# Designing a minibinder for an ArsR family regulator

The target is an ArsR family transcriptional regulator from Aureispira, and the sequence used may be just one domain of it. The binding site is largely helical, with a long hydrophobic stretch bordered by loops and a few charged residues. The binder is a helical miniprotein of 82 residues.

Target sequence: MKEEIKIEKKTSLSPDQLEFAASILKAVAHPIRLSILQLLDNEDRLSVNEICQRINSEQSLTSHHLSNMKLKGILGNKREGQRVYYYLKLPALNNLLSCLDTCVNCF

Starting binder: SSEEIEDLRIELASTILEMLATIVKFFARVMRVLKEGKGEGREEVAEKIRELQEEAAEELSKLLSKLVRTKEELEEAEEEAQ

Folding the sequences together gives this model.
Amino acid sequence: MKEEIKIEKKTSLSPDQLEFAASILKAVAHPIRLSILQLLDNEDRLSVNEICQRINSEQSLTSHHLSNMKLKGILGNKREGQRVYYYLKLPALNNLLSCLDTCVNCF
Amino acid sequence: SSEEIEDLRIELASTILEMLATIVKFFARVMRVLKEGKGEGREEVAEKIRELQEEAAEELSKLLSKLVRTKEELEEAEEEAQ
């Protein structure tokens, strides 16, 4: 089982914590990945097929992005029967997505 | 079209995130240079930091140009829809 990454409360971030944060920001800074994240922010979970249909993207490309984001701890997945469902694992992303929506609207 | 507007808004959001990632990465690297530079000369550390600043500034300049261009395209698409 993959362990959930926890960020402890501290007065300042270490270089390792900042590099991790930068890697997460870089990983989500992609139009297709952002589209997936917005869907999952509005839904508890979605199967790969449902995501492909919603973002109008090929399954192989979509699966590549989903797997990468899972590897980085951004998403989790769960197999139920013949389907694999993906969900947001990193809760701070909900706040980030909300802030981005605000920023895009202000520009 | 509304599809075009949504695509441009996602592109804008992606560019904003890319800029933020660049800034956070710059700070992480500067902190590492300062931490690891305790045994080095002051001028050697300063040169490493200057190189990091130039790299980040170059990347941010490219992203800012992209941001401005994407915003202009979004404004044009929104005006055509009205």

At the start, the binder's first helix lies along the site. Near its beginning it meets target Pro31, Val104 and Phe107, in the middle target Leu25, Ala29 and Leu34, and further along target Pro15, Leu18 and the acidic pair Asp16 and Glu19. The second helix reaches target Phe107.

All structures and binding changes here are computed predictions, not experimental observations. Each design adds binder mutations to the current lead, the best design so far, and is compared with it.

## Design 1

R9K+I16V+L20F+M31K is predicted to impair binding, so the starting binder remains the lead. Binder Lys9 lacks the hydrogen bond that arginine makes to target Asn105, the shorter Val16 loses target Phe107, and Phe20 only grazes target Leu25. Binder Lys31 gives up target Pro15 but bonds to the backbone of target Leu13. The lost contacts plausibly outweigh this new bond.

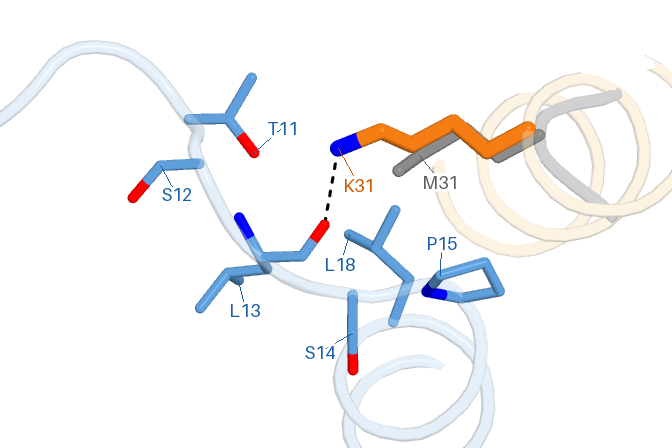
Binder M31K near target Leu13, Pro15 and Leu18, with the old side chain gray, the new one orange and target residues blue. In every panel, a dashed line is a polar contact in that particular model; the text goes by what most predictions agree on, which may be fewer bonds.

## Design 2

E11L+S14G+R32K+K71F scores far below the lead, and no reliable binding arrangement emerges. In the lead, binder Ser14 bonds to the backbone of target Ala29 and His30, Arg32 forms salt bridges with target Asp16 and Glu19, and Lys71 rests against target Phe107. Glycine may weaken the helix, and lysine may bridge two acids less well than arginine, but the causes cannot be separated.

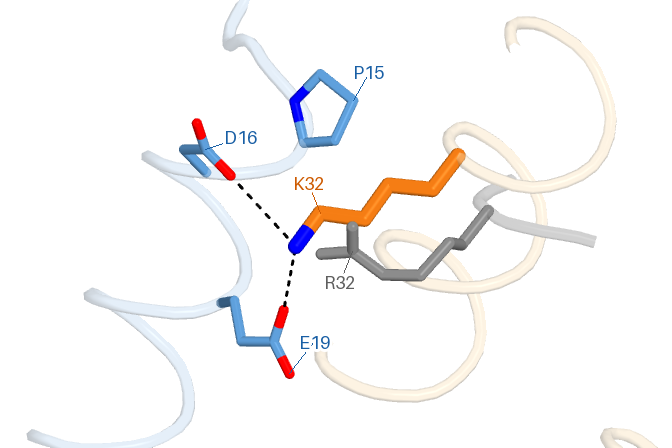
Binder R32K beside target Pro15, Asp16 and Glu19.

## Design 3

With M19Y+M31K, predicted binding is improved, and this design becomes the current lead. Binder position 19 has no lasting target contact as either residue. Lys31 trades methionine's contact with target Pro15 for hydrogen bonds to target Ser12 and the Leu13 backbone, while keeping Leu18. Lysine seems suited to this edge, where its carbon chain can pack and its amino group can reach a loop, although Tyr19 may contribute indirectly.

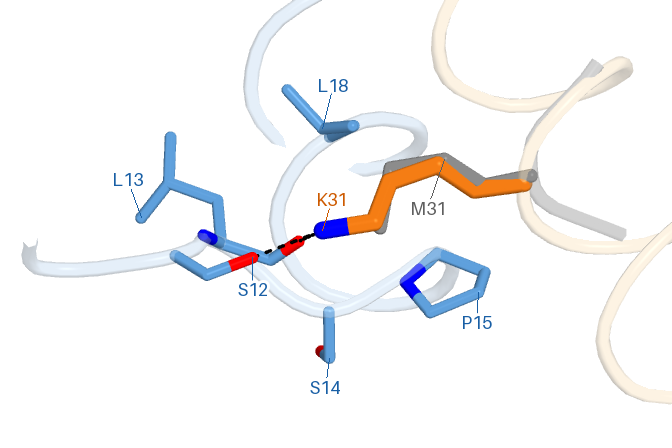
Binder M31K with target Ser12, Leu13, Pro15 and Leu18.

## Design 4

R9K+F27K brings a predicted loss and is not kept. Binder Lys9 has only a faint contact with target Val104, where arginine packs, and binder Leu12 loses target Phe107. Position 27 skims target Leu18 both before and after. Poorer packing is one possible cause; replacing a hydrophobic phenylalanine with a charge could also unsettle the binder's fold.

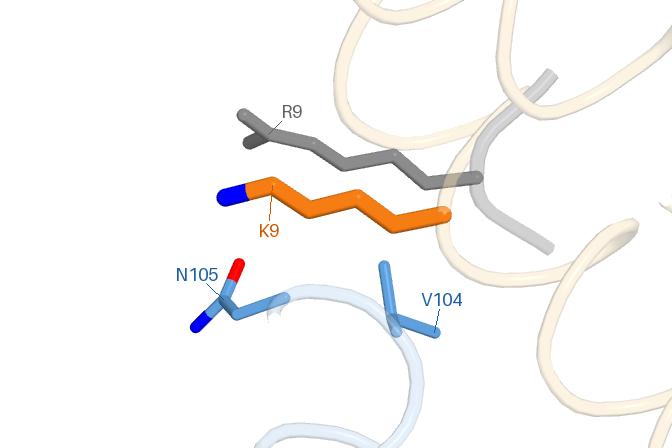
Binder R9K near target Val104 and Asn105.

## Design 5

E18N+K31Y is predicted to destabilize the complex greatly, leaving its geometry uncertain. In the lead, binder Glu18 hardly meets target Ala29, whereas Lys31 makes two hydrogen bonds to the target loop. Tyrosine removes the amino group responsible, and asparagine is a poor helix former, so either could matter.

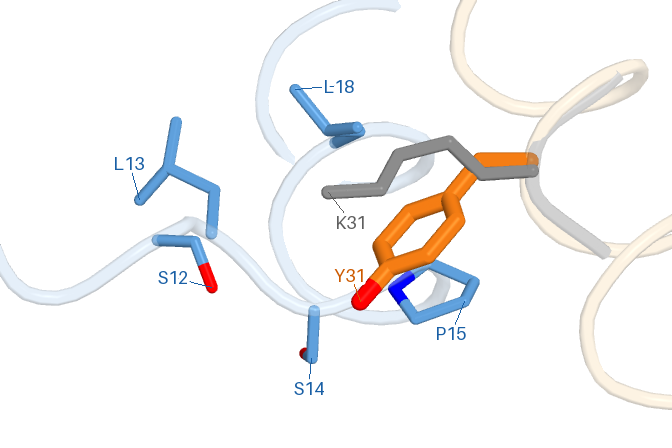
Binder K31Y near target Ser12, Leu13, Pro15 and Leu18.

## Design 6

L20I+K71W gives a large predicted loss, with no dependable placement of the binder. In the lead, binder Leu20 packs against target Leu25, and Lys71 both touches target Phe107 and bonds to its backbone. Isoleucine branches closer to the main chain and may fit differently, while bulky tryptophan may not reproduce lysine's bond.

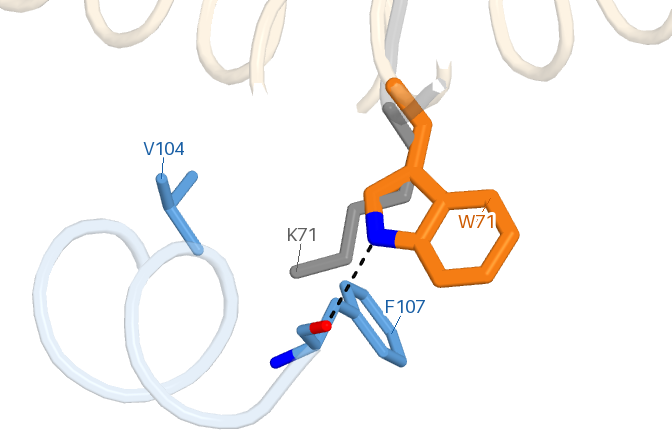
Binder K71W near target Val104 and Phe107.

## Design 7

For L17Q+K35P, predicted binding is sharply reduced and the docking is unresolved. Binder Leu17 normally sits among target Val28, Ala29, Leu34, Leu96 and Leu100, a hydrophobic pocket where a polar amide would probably be costly. Binder Lys35 has no stable target contact, but proline can break its helix, so the pocket may not be the whole explanation.

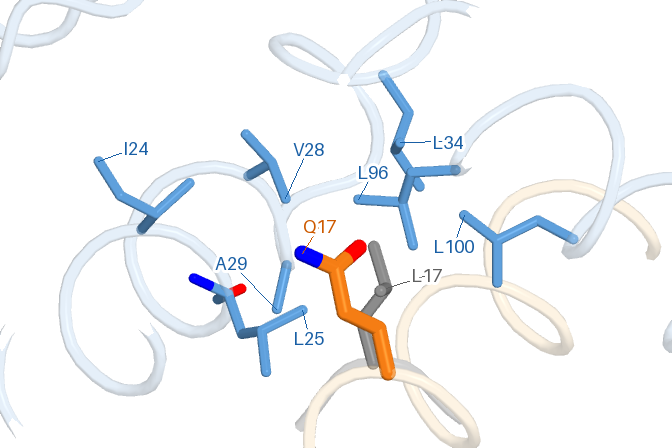
Binder L17Q, overlaid on the lead's pose, among target Val28, Ala29, Leu34, Leu96 and Leu100.

## Design 8

L20I+A21N scores well below the lead, a large drop with no trustworthy model of the complex. In the lead, both binder positions lie against target Leu25, and Ala21 also meets target Lys26. Asparagine may be too large and polar for this close approach. L20I also appears in design 6, which casts suspicion on it without isolating it.

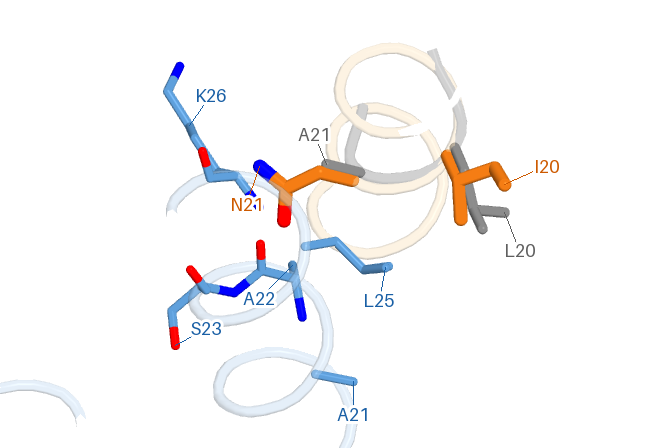
Binder A21N and L20I, overlaid on the lead's pose, near target Ala22, Leu25 and Lys26.

## Design 9

E18M+K31W leaves predicted binding essentially unchanged, and the lead stays. Binder Met18 packs against target Lys26 and Ala29, and Trp31 spreads over target Leu13, Ser14, Pro15 and Leu18. The hydrogen bonds of binder Lys31 and Ser14 disappear, so added packing may offset lost polar contacts. Position 31 can evidently hold a large ring, which argues against bulk alone explaining design 5.

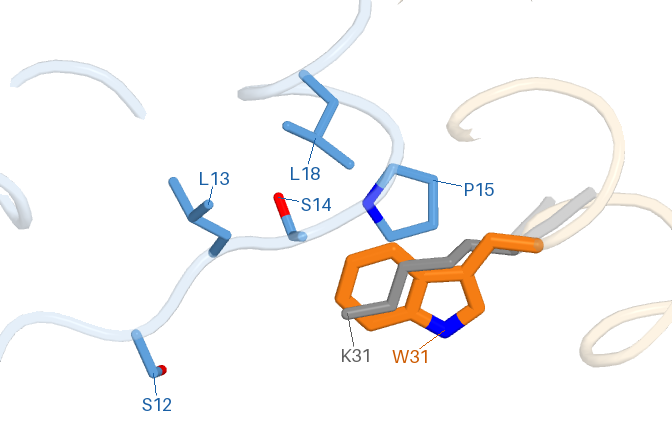
Binder K31W with target Leu13, Ser14, Pro15 and Leu18.

## Design 10

R9Y+K25R+K31Q is predicted to impair binding severely, and no clear pose is found. In the lead, binder Arg9 packs on target Val104 and Lys25 just brushes target Ala22. Glutamine at 31 would offer neither lysine's charge nor tryptophan's broad surface, though the other two mutations could equally be responsible.

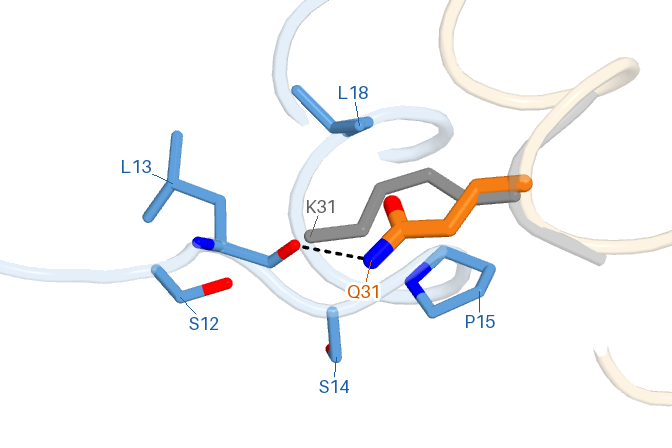
Binder K31Q near target Ser12, Leu13, Pro15 and Leu18.

## Design 11

I16T+E18K produces a large predicted loss. Binder Thr16 still meets target Leu100, and Lys18 packs on target Ala29, so the contacts do not explain the result. A hydroxyl in a hydrophobic patch, or the charge reversal near target Lys26, might be unfavorable.

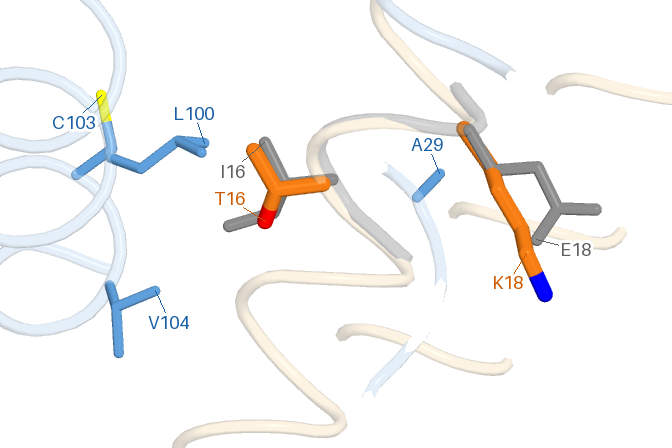
Binder I16T and E18K with target Ala29, Leu100 and Val104.

## Design 12

I10V+L20M scores below the lead. Binder Val10 keeps target Pro31, but Met20 makes only marginal contact with target Leu25, and binder Leu12 loses target Phe107. Phenylalanine, isoleucine and methionine at position 20 have each appeared in a predicted loss, always with other mutations, which suggests that leucine's shape fits best.

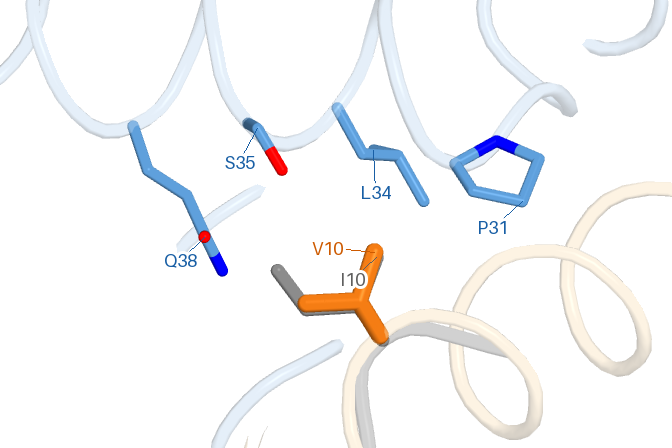
Binder I10V near target Pro31, Leu34 and Ser35.

## Design 13

Predicted binding falls steeply with I10R+E11D+A13G+A28L, and the binder cannot be placed with confidence. Arginine puts a charge where binder Ile10 packs on target Pro31, and leucine adds bulk where binder Ala28 fits against target Leu18 and Glu19. Binder positions 11 and 13 have only light contacts, but aspartate and glycine could both weaken the helix.

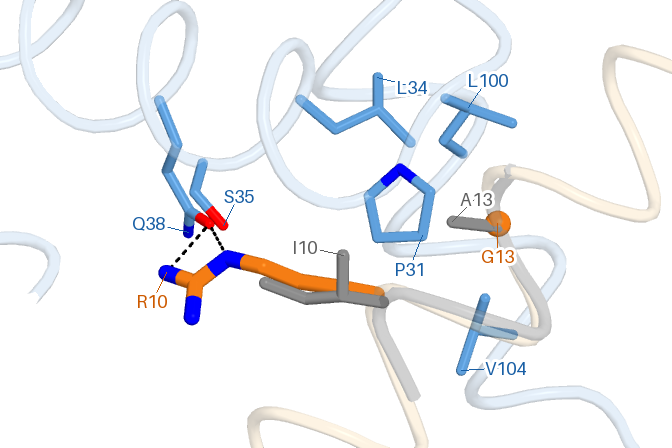
Binder I10R and A13G near target Pro31, Leu34, Leu100 and Val104.

## Design 14

I10L+K38G is predicted to stabilize the complex and becomes the current lead. Binder Leu10 retains target Pro31, binder Ser14 gains packing on target Ala29, and position 38 stays off the interface. Binder Leu12 loses target Phe107, as in designs 4 and 12, so that contact appears dispensable. These small shifts do not clearly explain the gain, though leucine generally favors a helix more than isoleucine does.

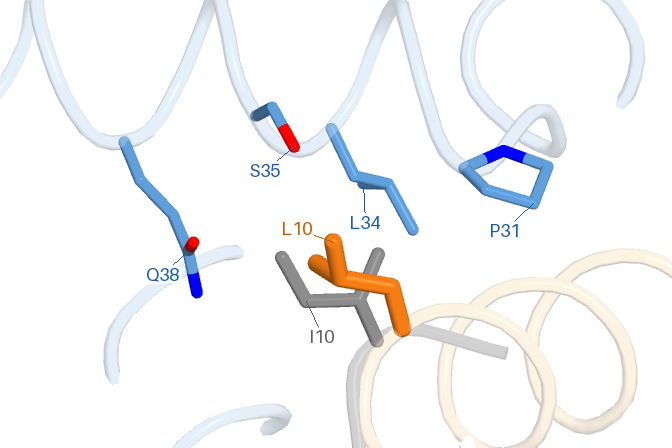
Binder I10L near target Pro31, Leu34 and Ser35.

## Design 15

R9F+A28F is predicted to weaken binding drastically, yielding no credible pose. Rigid rings replace binder Arg9, beside target Val104, and binder Ala28, against target Leu18 and Glu19. Together with design 13, this suggests little spare room at position 28, although an aromatic at position 9 also accompanies the large loss in design 10.

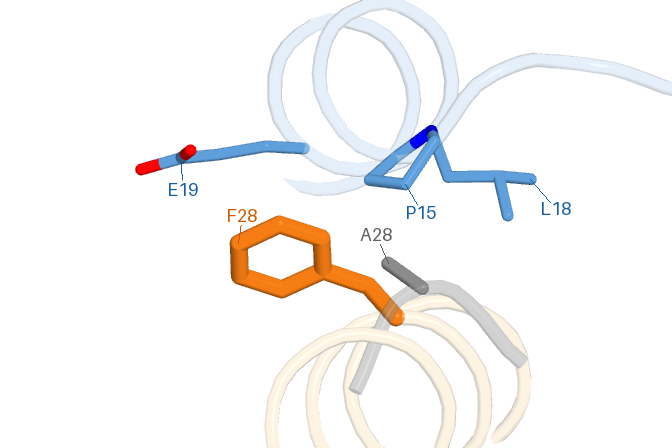
Binder A28F near target Pro15, Leu18 and Glu19.

## Design 16

S14A+K25Q+K35L delivers a predicted gain and takes over as lead. Binder Ala14 gives up serine's backbone hydrogen bonds but still packs on target Ala29, His30 and Pro31; unlike the glycine in design 2, it keeps a side chain and favors the helix. Binder Gln25 bonds to target Glu19 and Lys26, as an amide can both donate and accept hydrogen bonds. Leu35 turns a glancing contact with target Pro15 into hydrophobic packing. Any of the three may contribute.

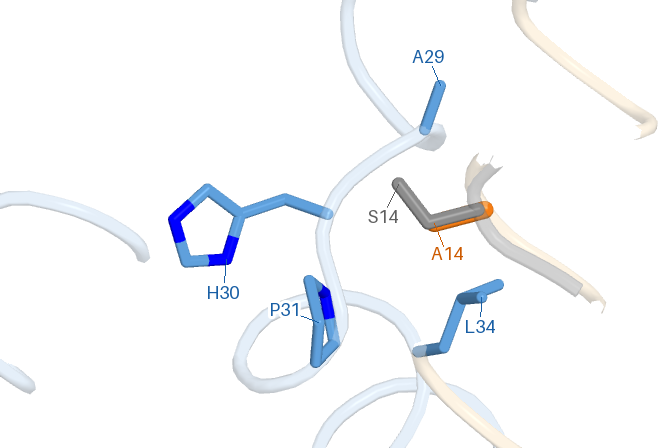
Binder S14A with target Ala29, His30 and Pro31.

## Design 17

E6R+E11Q+Q53N+L64R scores above the lead and replaces it. Binder Arg6 bonds to target Ser35, whereas glutamate only grazes target Gln38, and Gln11 packs more fully on target Pro31. Binder Arg9 and Ala13 gain target Cys106 and Leu10 gains target Phe107, while Ile16 loses target Leu100. Binder positions 53 and 64, on the second helix, make no steady contact. The gain plausibly reflects better seating of the start of the first helix.

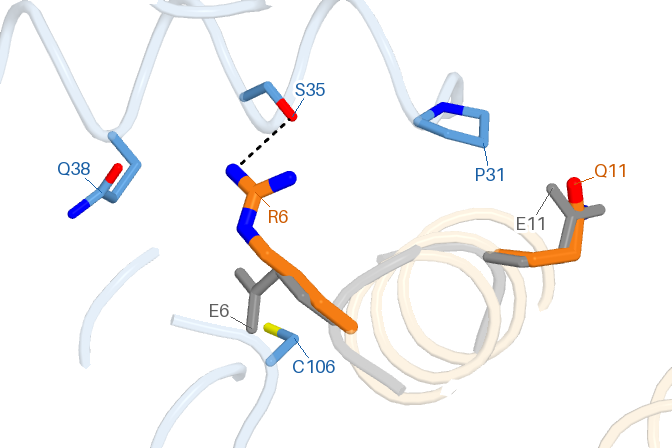
Binder E6R and E11Q with target Pro31, Ser35, Gln38 and Cys106.

## The resulting binder

Design 17 is the best overall, carrying the mutations of designs 3, 14, 16 and 17. It scores far above the starting binder, and its interface is modelled with confidence.

Final binder: SSEEIRDLRLQLAATILEYLATIVQFFARVKRVLLEGGGEGREEVAEKIRELNEEAAEELSKLRSKLVRTKEELEEAEEEAQ

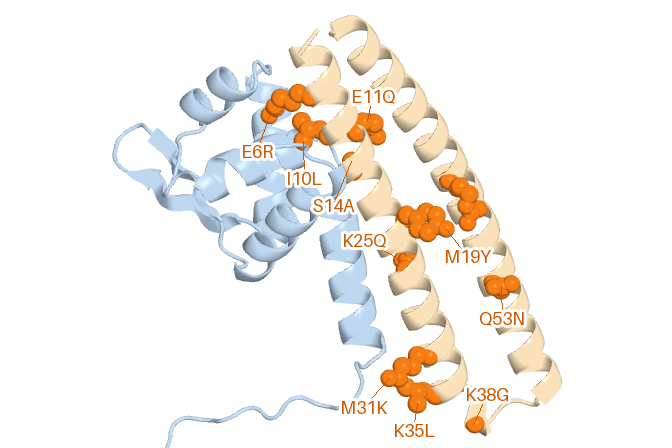
The final complex, with the target pale blue, the binder pale orange and side chains that differ from the start as orange spheres.

## What the predictions favor

Every mutation is tested in combination, so preferences at single positions are inferences. The predictions favor one continuous helix with a hydrophobic center: binder Leu17 in the pocket formed by target Val28, Ala29, Leu34, Leu96 and Leu100, and binder Leu20 and Val24 against target Leu25 and Leu18, respectively. Small alanines at binder positions 14, 21 and 28 appear to let the helix lie close.

The edges favor a mix of polar reach and packing. At one end, binder Arg6 bonds to target Ser35, Arg9 lies against target Asn105 and Cys106, and Leu10 and Gln11 cover target Pro31. At the other, binder Gln25 bonds to target Glu19, Lys31 to target Ser12 and Leu13, and Arg32 to target Asp16, while Leu35 covers target Pro15.

On the binder, the predictions argue against polar residues at 16 and 17, bulk at 21 and 28, replacing Arg9 or Leu20, aromatics at 71, and glycine or proline within the contacting stretch of the helix.